Designing a minibinder for prefoldin subunit beta

A tyrosine on a short strand, beside a stretch of helices, was the landmark of our site on prefoldin subunit beta from Aquificota. All structures here were computed, and all changes in binding reflected a model's assessment of the interface rather than a measurement.

The target: MNNQPTLSESLVLQLQLVRAELEQLERVKEFLKKLEPGRKIYINLGEVMAESNYLEAMQYLEEKEKELRALLLELESKVSASQFKV

The starting binder, 93 residues long: SRSEEIAEAAFRYDRAKERALDAIMEDRPQEEINRLLRRYFRARERYERVLEESGRLSFEDAEGNLGSYVKVPPPGMSDEELLARYARLRRRQ

Co-folded model of the target and the binder:
């Protein structure tokens, strides 16, 4: 039963997930900036896919990016705190 | 089909990611977060393998490369086909 990650190891994996998500968000925003006019964009709201447009989709992605950046800062703080606990 | 296999792997990857992120944001118990992280990394590995085997490395050719927040039907796919596929994948979960 000792094959579970430690708290510190778990936090590093959480950082990896969040950083990967932020990198993907940047690639998606760049893709949308180059998208041909007339191509449809859908926003995933969980239970439904909602037809959208470039400006709404970019705003949605920017809101998600802000949430992820806040989470990243929190996780970085937790990693630092866990490394100083003895 | 190959296209449906890619879409299913992408859907599972996106869902596992969303569940892990939600648990992290809600500060759920570490054991729950660890379980969801394991599921996320397995789903990501499967998705990456499916893409690699299909030869679809282009961002525009793979539905899952846009992540979980937005979708754009690839060239040659109708809106109805995209939405129907998404509905089917949700029902299977």
């Amino acid at each position: 039963m000792n094959n579970q990650p430690t708290l510190s190891e778990s936090l590093v994996l959480q950082l990896q997930l969040v950083r990967a998500e932020l990198e993907q968000l940047e690639r998606v925003k760049e893709f949308l900036k180059k998208l041909e006019p007339g191509r449809k964009i859908y926003i995933n709201l969980g239970e439904v896919m909602a037809e959208s447009n470039y400006l709404e989709a970019m705003q949605y992605l920017e809101e998600k990016e802000k949430e992820l950046r806040a989470l990243l800062l929190e996780l970085e703080s937790k990693v630092s705190a866990s490394q100083f606990k003895v | 089909s190959r296209s449906e296999e890619i879409a299913e792997a992408a859907f599972r990857y996106d869902r596992a990611k969303e569940r892990a992120l939600d648990a992290i944001m809600e500060d759920r118990p570490q054991e729950e977060i660890n379980r969801l992280l394991r599921r996320y990394f397995r789903a990501r590995e499967r998705y990456e393998r499916v893409l690699e085997e299909s030869g679809r490395l282009s961002f525009e050719d793979a539905e899952g490369n846009l992540g979980s927040y937005v979708k754009v039907p690839p060239p040659g796919m109708s809106d109805e086909e995209l939405l129907a596929r998404y509905a089917r994948l949700r029902r299977r979960q």

That tyrosine was the target's Y42. A long binder loop lay along its strand, with Y69 and K71 forming backbone hydrogen bonds to target N44 and Y42. The binder's fourth helix covered target Y42 and M49, while its first two helices rested against the target's helices. Each candidate added mutations to the running best, initially this design, and was compared with it.

1. For variant L37M/Y40S, the prediction was parity in affinity. In the binder's second helix, methionine kept leucine's contacts with target L13 and Q14 and also reached L17, which the small serine nearly let go. One change may have offset the other.

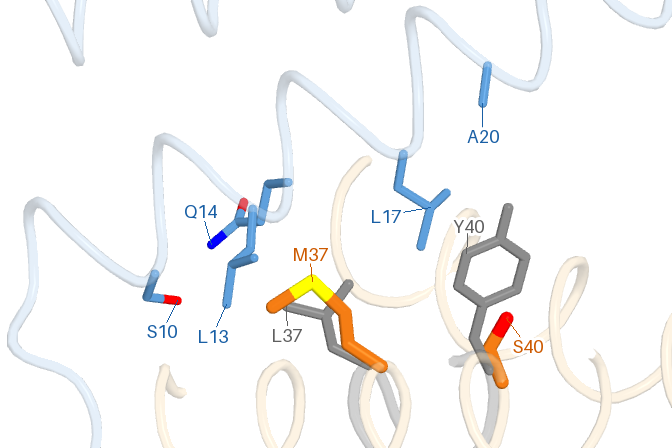
L37M/Y40S near target L13, Q14 and L17, with old side chains in gray, new ones in orange and target residues in blue. Each close-up shows one of several predicted models, with close polar atoms joined by dashes; the text follows the consensus of the predictions, so the two can differ.

2. Swapping in L21V/Q30D/N34S was predicted to leave an equally good binder. The shorter valine withdrew from target L17 and L68, and serine lost asparagine's hydrogen bond to target S10. Aspartate settled against S10, and binder R38 gained a salt bridge to target E9, perhaps compensating.

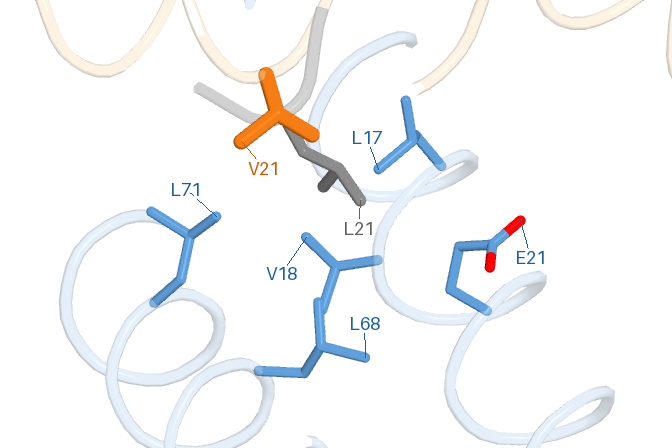
L21V with target L17, L68 and L71.

3. Introduced into the binder, L37F/R44Q/Y69F compromised the predicted affinity. The phenylalanines kept the old contacts, with F37 adding target L17 and F69 adding target L68. Position 44 lost a glancing contact with target A20, and binder D27 lost its salt bridge to target K78, but no single mutation could be blamed.

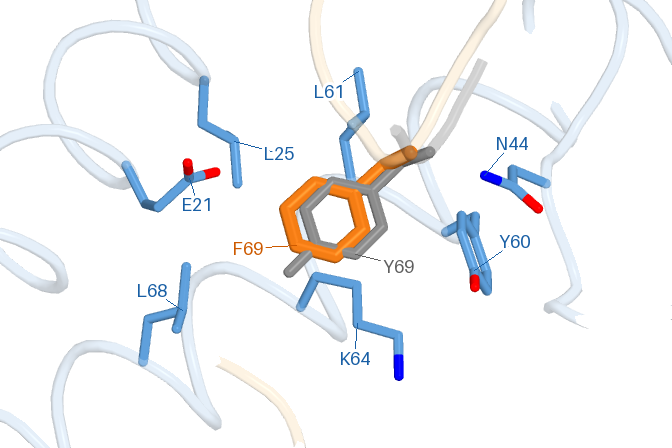
Y69F among target L25, Y60, L61, K64 and L68.

4. Introducing Q30R/Y69W/Y86L left the modelled affinity about unchanged. In the loop, tryptophan preserved the backbone bond to target N44 while trading L25 and Y60 for L68. Arginine reached target L7 and S10, and leucine met target M49, without evident net benefit.

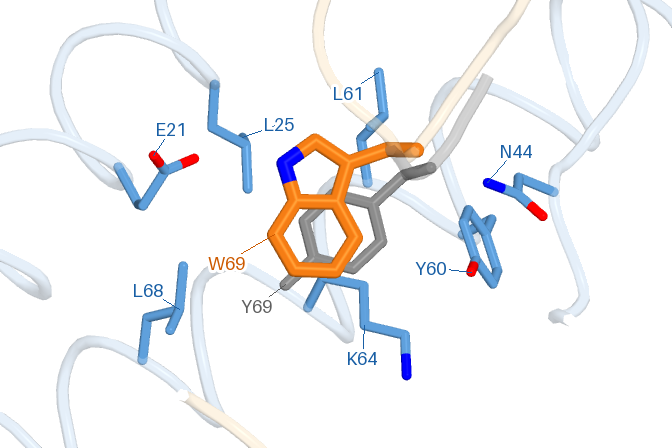
Y69W with target L25, N44, Y60 and L68.

5. Variant N65Y/R90A came out level in predicted affinity. Position 65 lost its backbone hydrogen bond to target Q24, and alanine gave up arginine's salt bridge to target E47 and hydrogen bond to G46. These links seemed dispensable, possibly because water competes well for exposed polar groups.

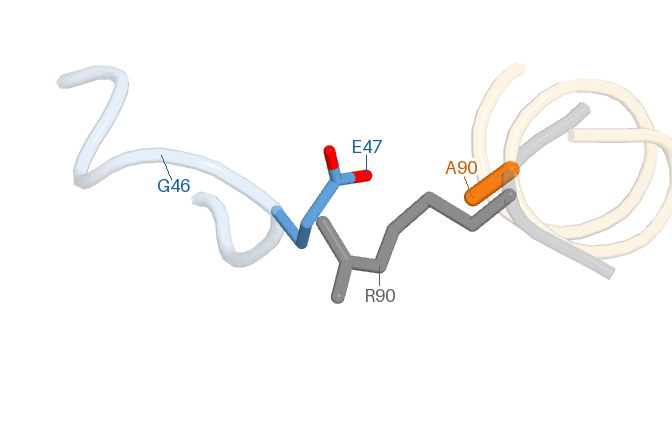
R90A beside target G46 and E47.

6. Swapping in L21I/F59W/V72I left a binder expected to hold about as well. Both isoleucines preserved the hydrophobic contacts of their predecessors, including target F31, L35 and I41 at position 72. The broader tryptophan spread from target R27 onto Q24 and V28, to no apparent advantage.

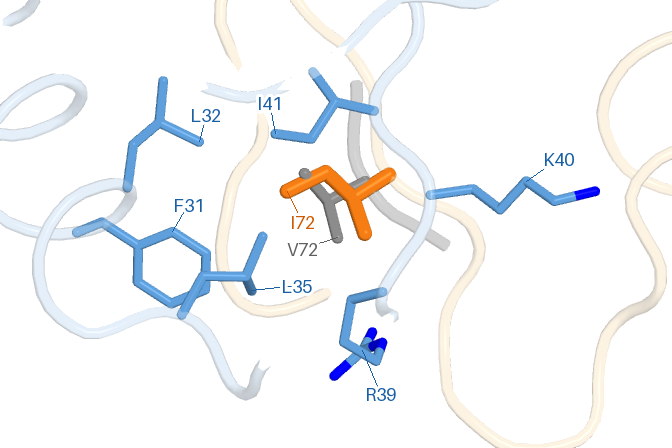
V72I with target F31, L35 and I41.

7. Once in the binder, I33L/E60I/L66A conserved the computed affinity. Isoleucine in the third helix reached target R27, V28 and F31, where glutamate had made no lasting contact, and alanine still touched F31. Leucine at 33 only grazed target Q14, which may have cancelled any gain.

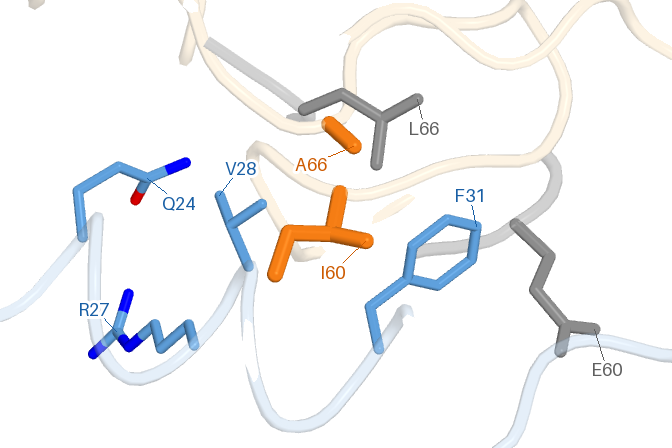
E60I/L66A near target R27, V28 and F31, with the old binder superimposed on the new pose.

8. Introducing R44A/K71L decreased the predicted affinity. Leucine retained lysine's backbone bond to target Y42 and its contact with M49. Alanine lost only a brush with target A20, and binder V70 slipped off target L61. The contacts did not readily explain the decline.

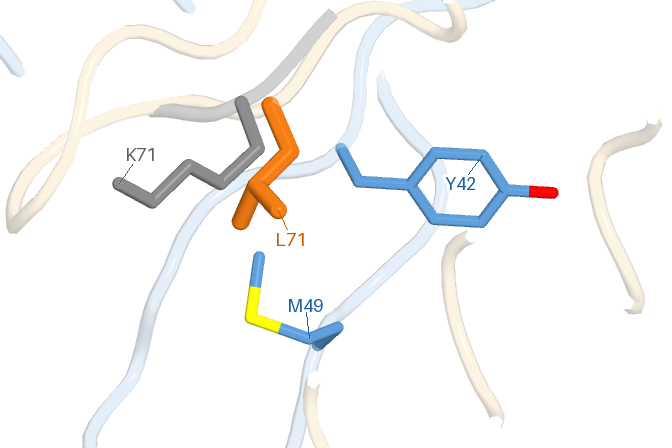
K71L beside target Y42 and M49.

9. For variant Y69D/Y86H, the computed affinity stayed level. Aspartate surrendered the ring's contacts with target L25, L61 and K64, but kept the backbone bond to N44 and hydrogen-bonded to Y60. In the fourth helix, histidine engaged target M49 and the G46 backbone, where tyrosine had found no stable partner, possibly making up the difference.

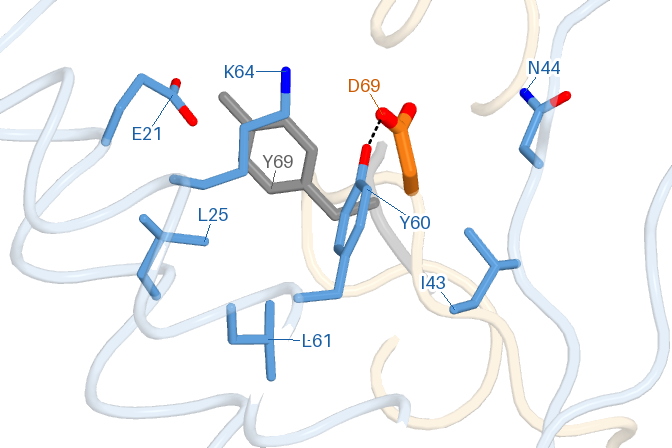
Y69D with target L25, N44, Y60 and K64.

10. Swapping in R38E/Y86F gave an equally good binder in the model. Position 38 had no persistent target contact with either charge. Phenylalanine nestled against target N44, V48 and M49, a largely nonpolar patch that should suit it, yet the starting design remained the running best.

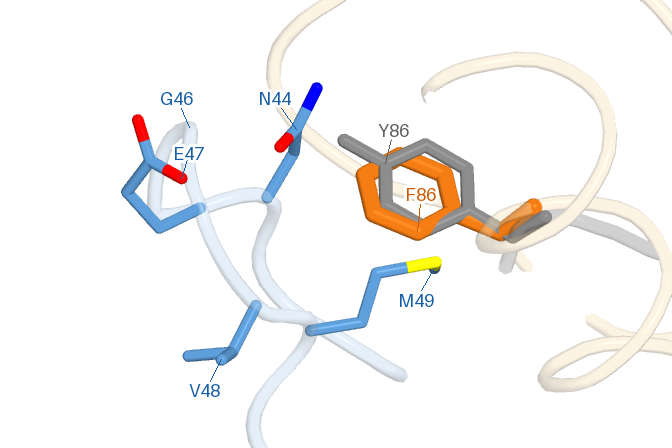
Y86F near target N44, V48 and M49.

11. Introduced together, R44Y/V70P/V72L severely compromised the predicted affinity. Leucine kept valine's hydrophobic partners, proline added target I41 and A57, and tyrosine made no lasting contact. However, binder S68 and Y69 lost their backbone hydrogen bonds to target N44. Proline's rigid ring may have distorted the strand pairing, although it was never tested alone.

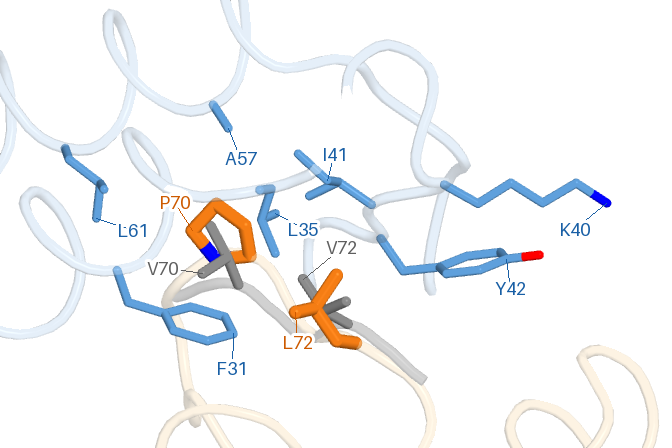
V70P/V72L with target F31, L35, I41, A57 and L61.

12. Introducing N65Y/Y69P/Y86H left the expected affinity much the same. This proline made fewer contacts than the tyrosine it replaced, but preserved the backbone bond to target N44, which perhaps explained why it was tolerated. Position 65 lost its bond to target Q24, while histidine again found target G46 and M49.

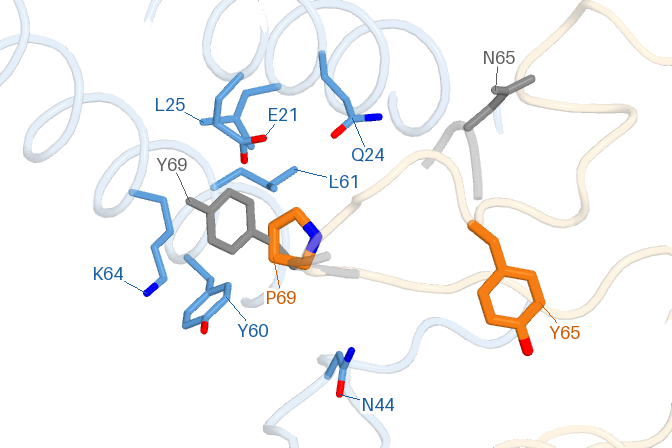
N65Y/Y69P near target Q24, L25, N44 and Y60.

13. Variant N65Y/K71Q/Y86H brought a gain in predicted affinity. This time Y65 hydrogen-bonded to target Q24 and leaned on V28 and F31. Glutamine maintained the backbone pairing with target Y42, and histidine bonded to target G46 while touching V48 and M49. Both N65Y and Y86H had appeared in neutral candidates, and K71Q was never isolated, so the credit stayed with the combination. All three were carried forward in the running best.

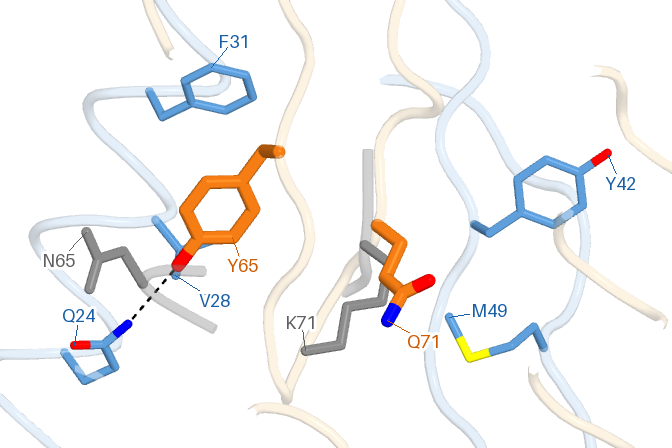
N65Y/K71Q with target Q24, V28, F31, Y42 and M49.

14. Swapping in D14E/D61M was predicted to leave a weaker binder. In the running best, D14 hydrogen-bonded to target N44, and D61 made a backbone hydrogen bond to target R39. Neither replacement stayed in contact, suggesting that at least one of these links mattered. Keeping the charge at 14 had not preserved its bond.

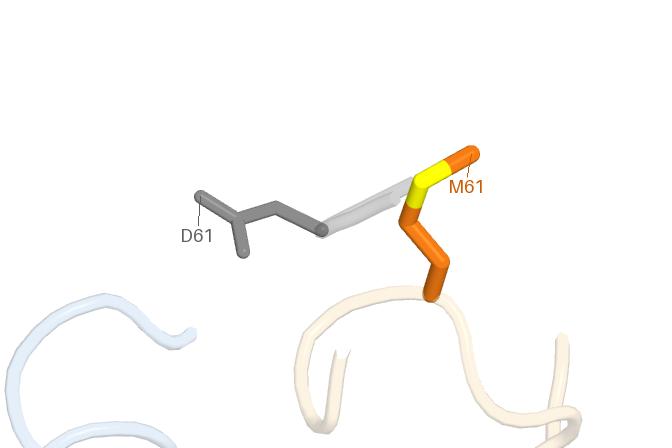
D61M with the old binder overlaid on the new pose and no target residue near enough to draw.

15. Introduced into the running best, G64I/R90A improved the modelled affinity. Glycine in the third helix had only skimmed target F31 and R39, whereas isoleucine laid a branched hydrocarbon against V28 and F31. Alanine touched target E47, as arginine had. Covering that hydrophobic patch was the likelier cause, since R90A had appeared in a neutral candidate, though neither was tested alone. Both were carried forward.

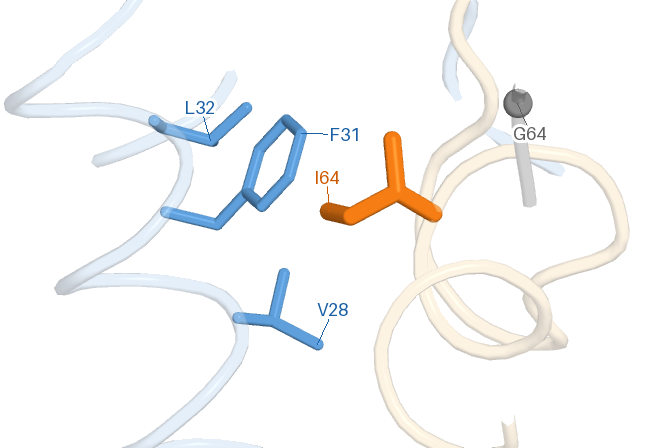
G64I beside target V28, F31 and L32, with the old binder superimposed on the new pose.

16. Introducing E31D/Y69D lowered the predicted affinity. Binder position 31 stayed out of contact. By now Y69 hydrogen-bonded to target E21 and lay against Q24, L25, L61 and K64. Aspartate kept the backbone bond to target N44, touched Y60 and formed a salt bridge with K64, but lost the rest. Y69D had been tolerated in candidate 9, so its cost probably depended on the accompanying mutations.

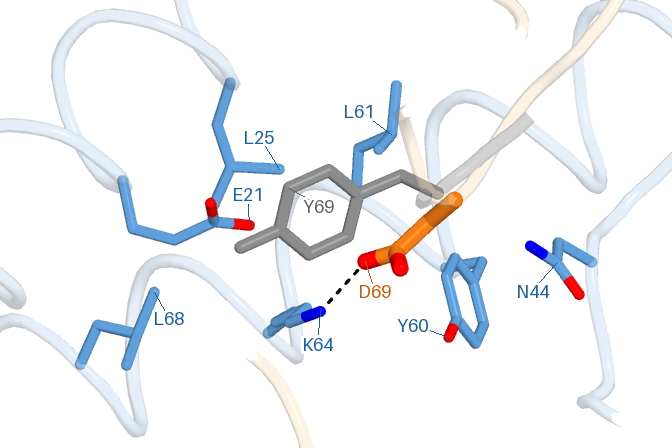
Y69D among target E21, L25, N44, Y60 and K64.

The best design overall was candidate 15, which carried G64I/N65Y/K71Q/Y86H/R90A. It was predicted to bind better than the start, with a confidently modelled interface.

Its sequence: SRSEEIAEAAFRYDRAKERALDAIMEDRPQEEINRLLRRYFRARERYERVLEESGRLSFEDAEIYLGSYVQVPPPGMSDEELLARHARLARRQ

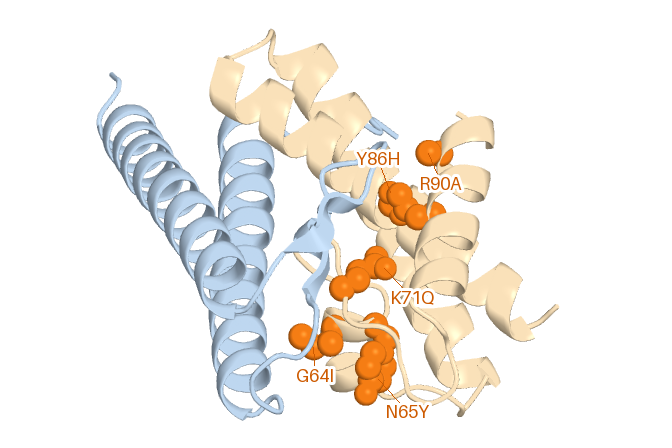
The whole final complex, with the target in pale blue, the binder in pale orange and side chains that differ from the start as orange spheres.

So what did this target want? The predictions favored a binder loop paired with its strand, the backbones of positions 69 and 71 bonding to target N44 and Y42. Beside them, valines at 70 and 72 supplied compact hydrophobic groups around target I41. Position 69 accepted several side chains early on, but tyrosine appeared preferable to aspartate in the final setting.

Around that loop, the favored design placed a branched hydrophobic residue at 64 against target V28 and F31, and a hydrogen-bonding ring at 86 against target G46, V48 and M49, the latter arriving together with Y65 and Q71. Binder D79 and L83 held target Y42, while position 90 needed no positive charge. Along the helices, nonpolar binder residues 21, 24, 25, 37 and 41, with Y40, covered a leucine-rich surface, flanked by salt bridges from binder K17 and D27 to target E21 and K78.

The predictions argued against disturbing the strand pairing, as proline at 70 may have done, and against replacing binder D14 and D61 together. Every candidate that replaced binder R44 also fared worse, so keeping it looked prudent, although it hardly met the target and never changed alone. Finally, extra contacts often left predicted affinity where it was, so a larger side chain was no guarantee of a gain.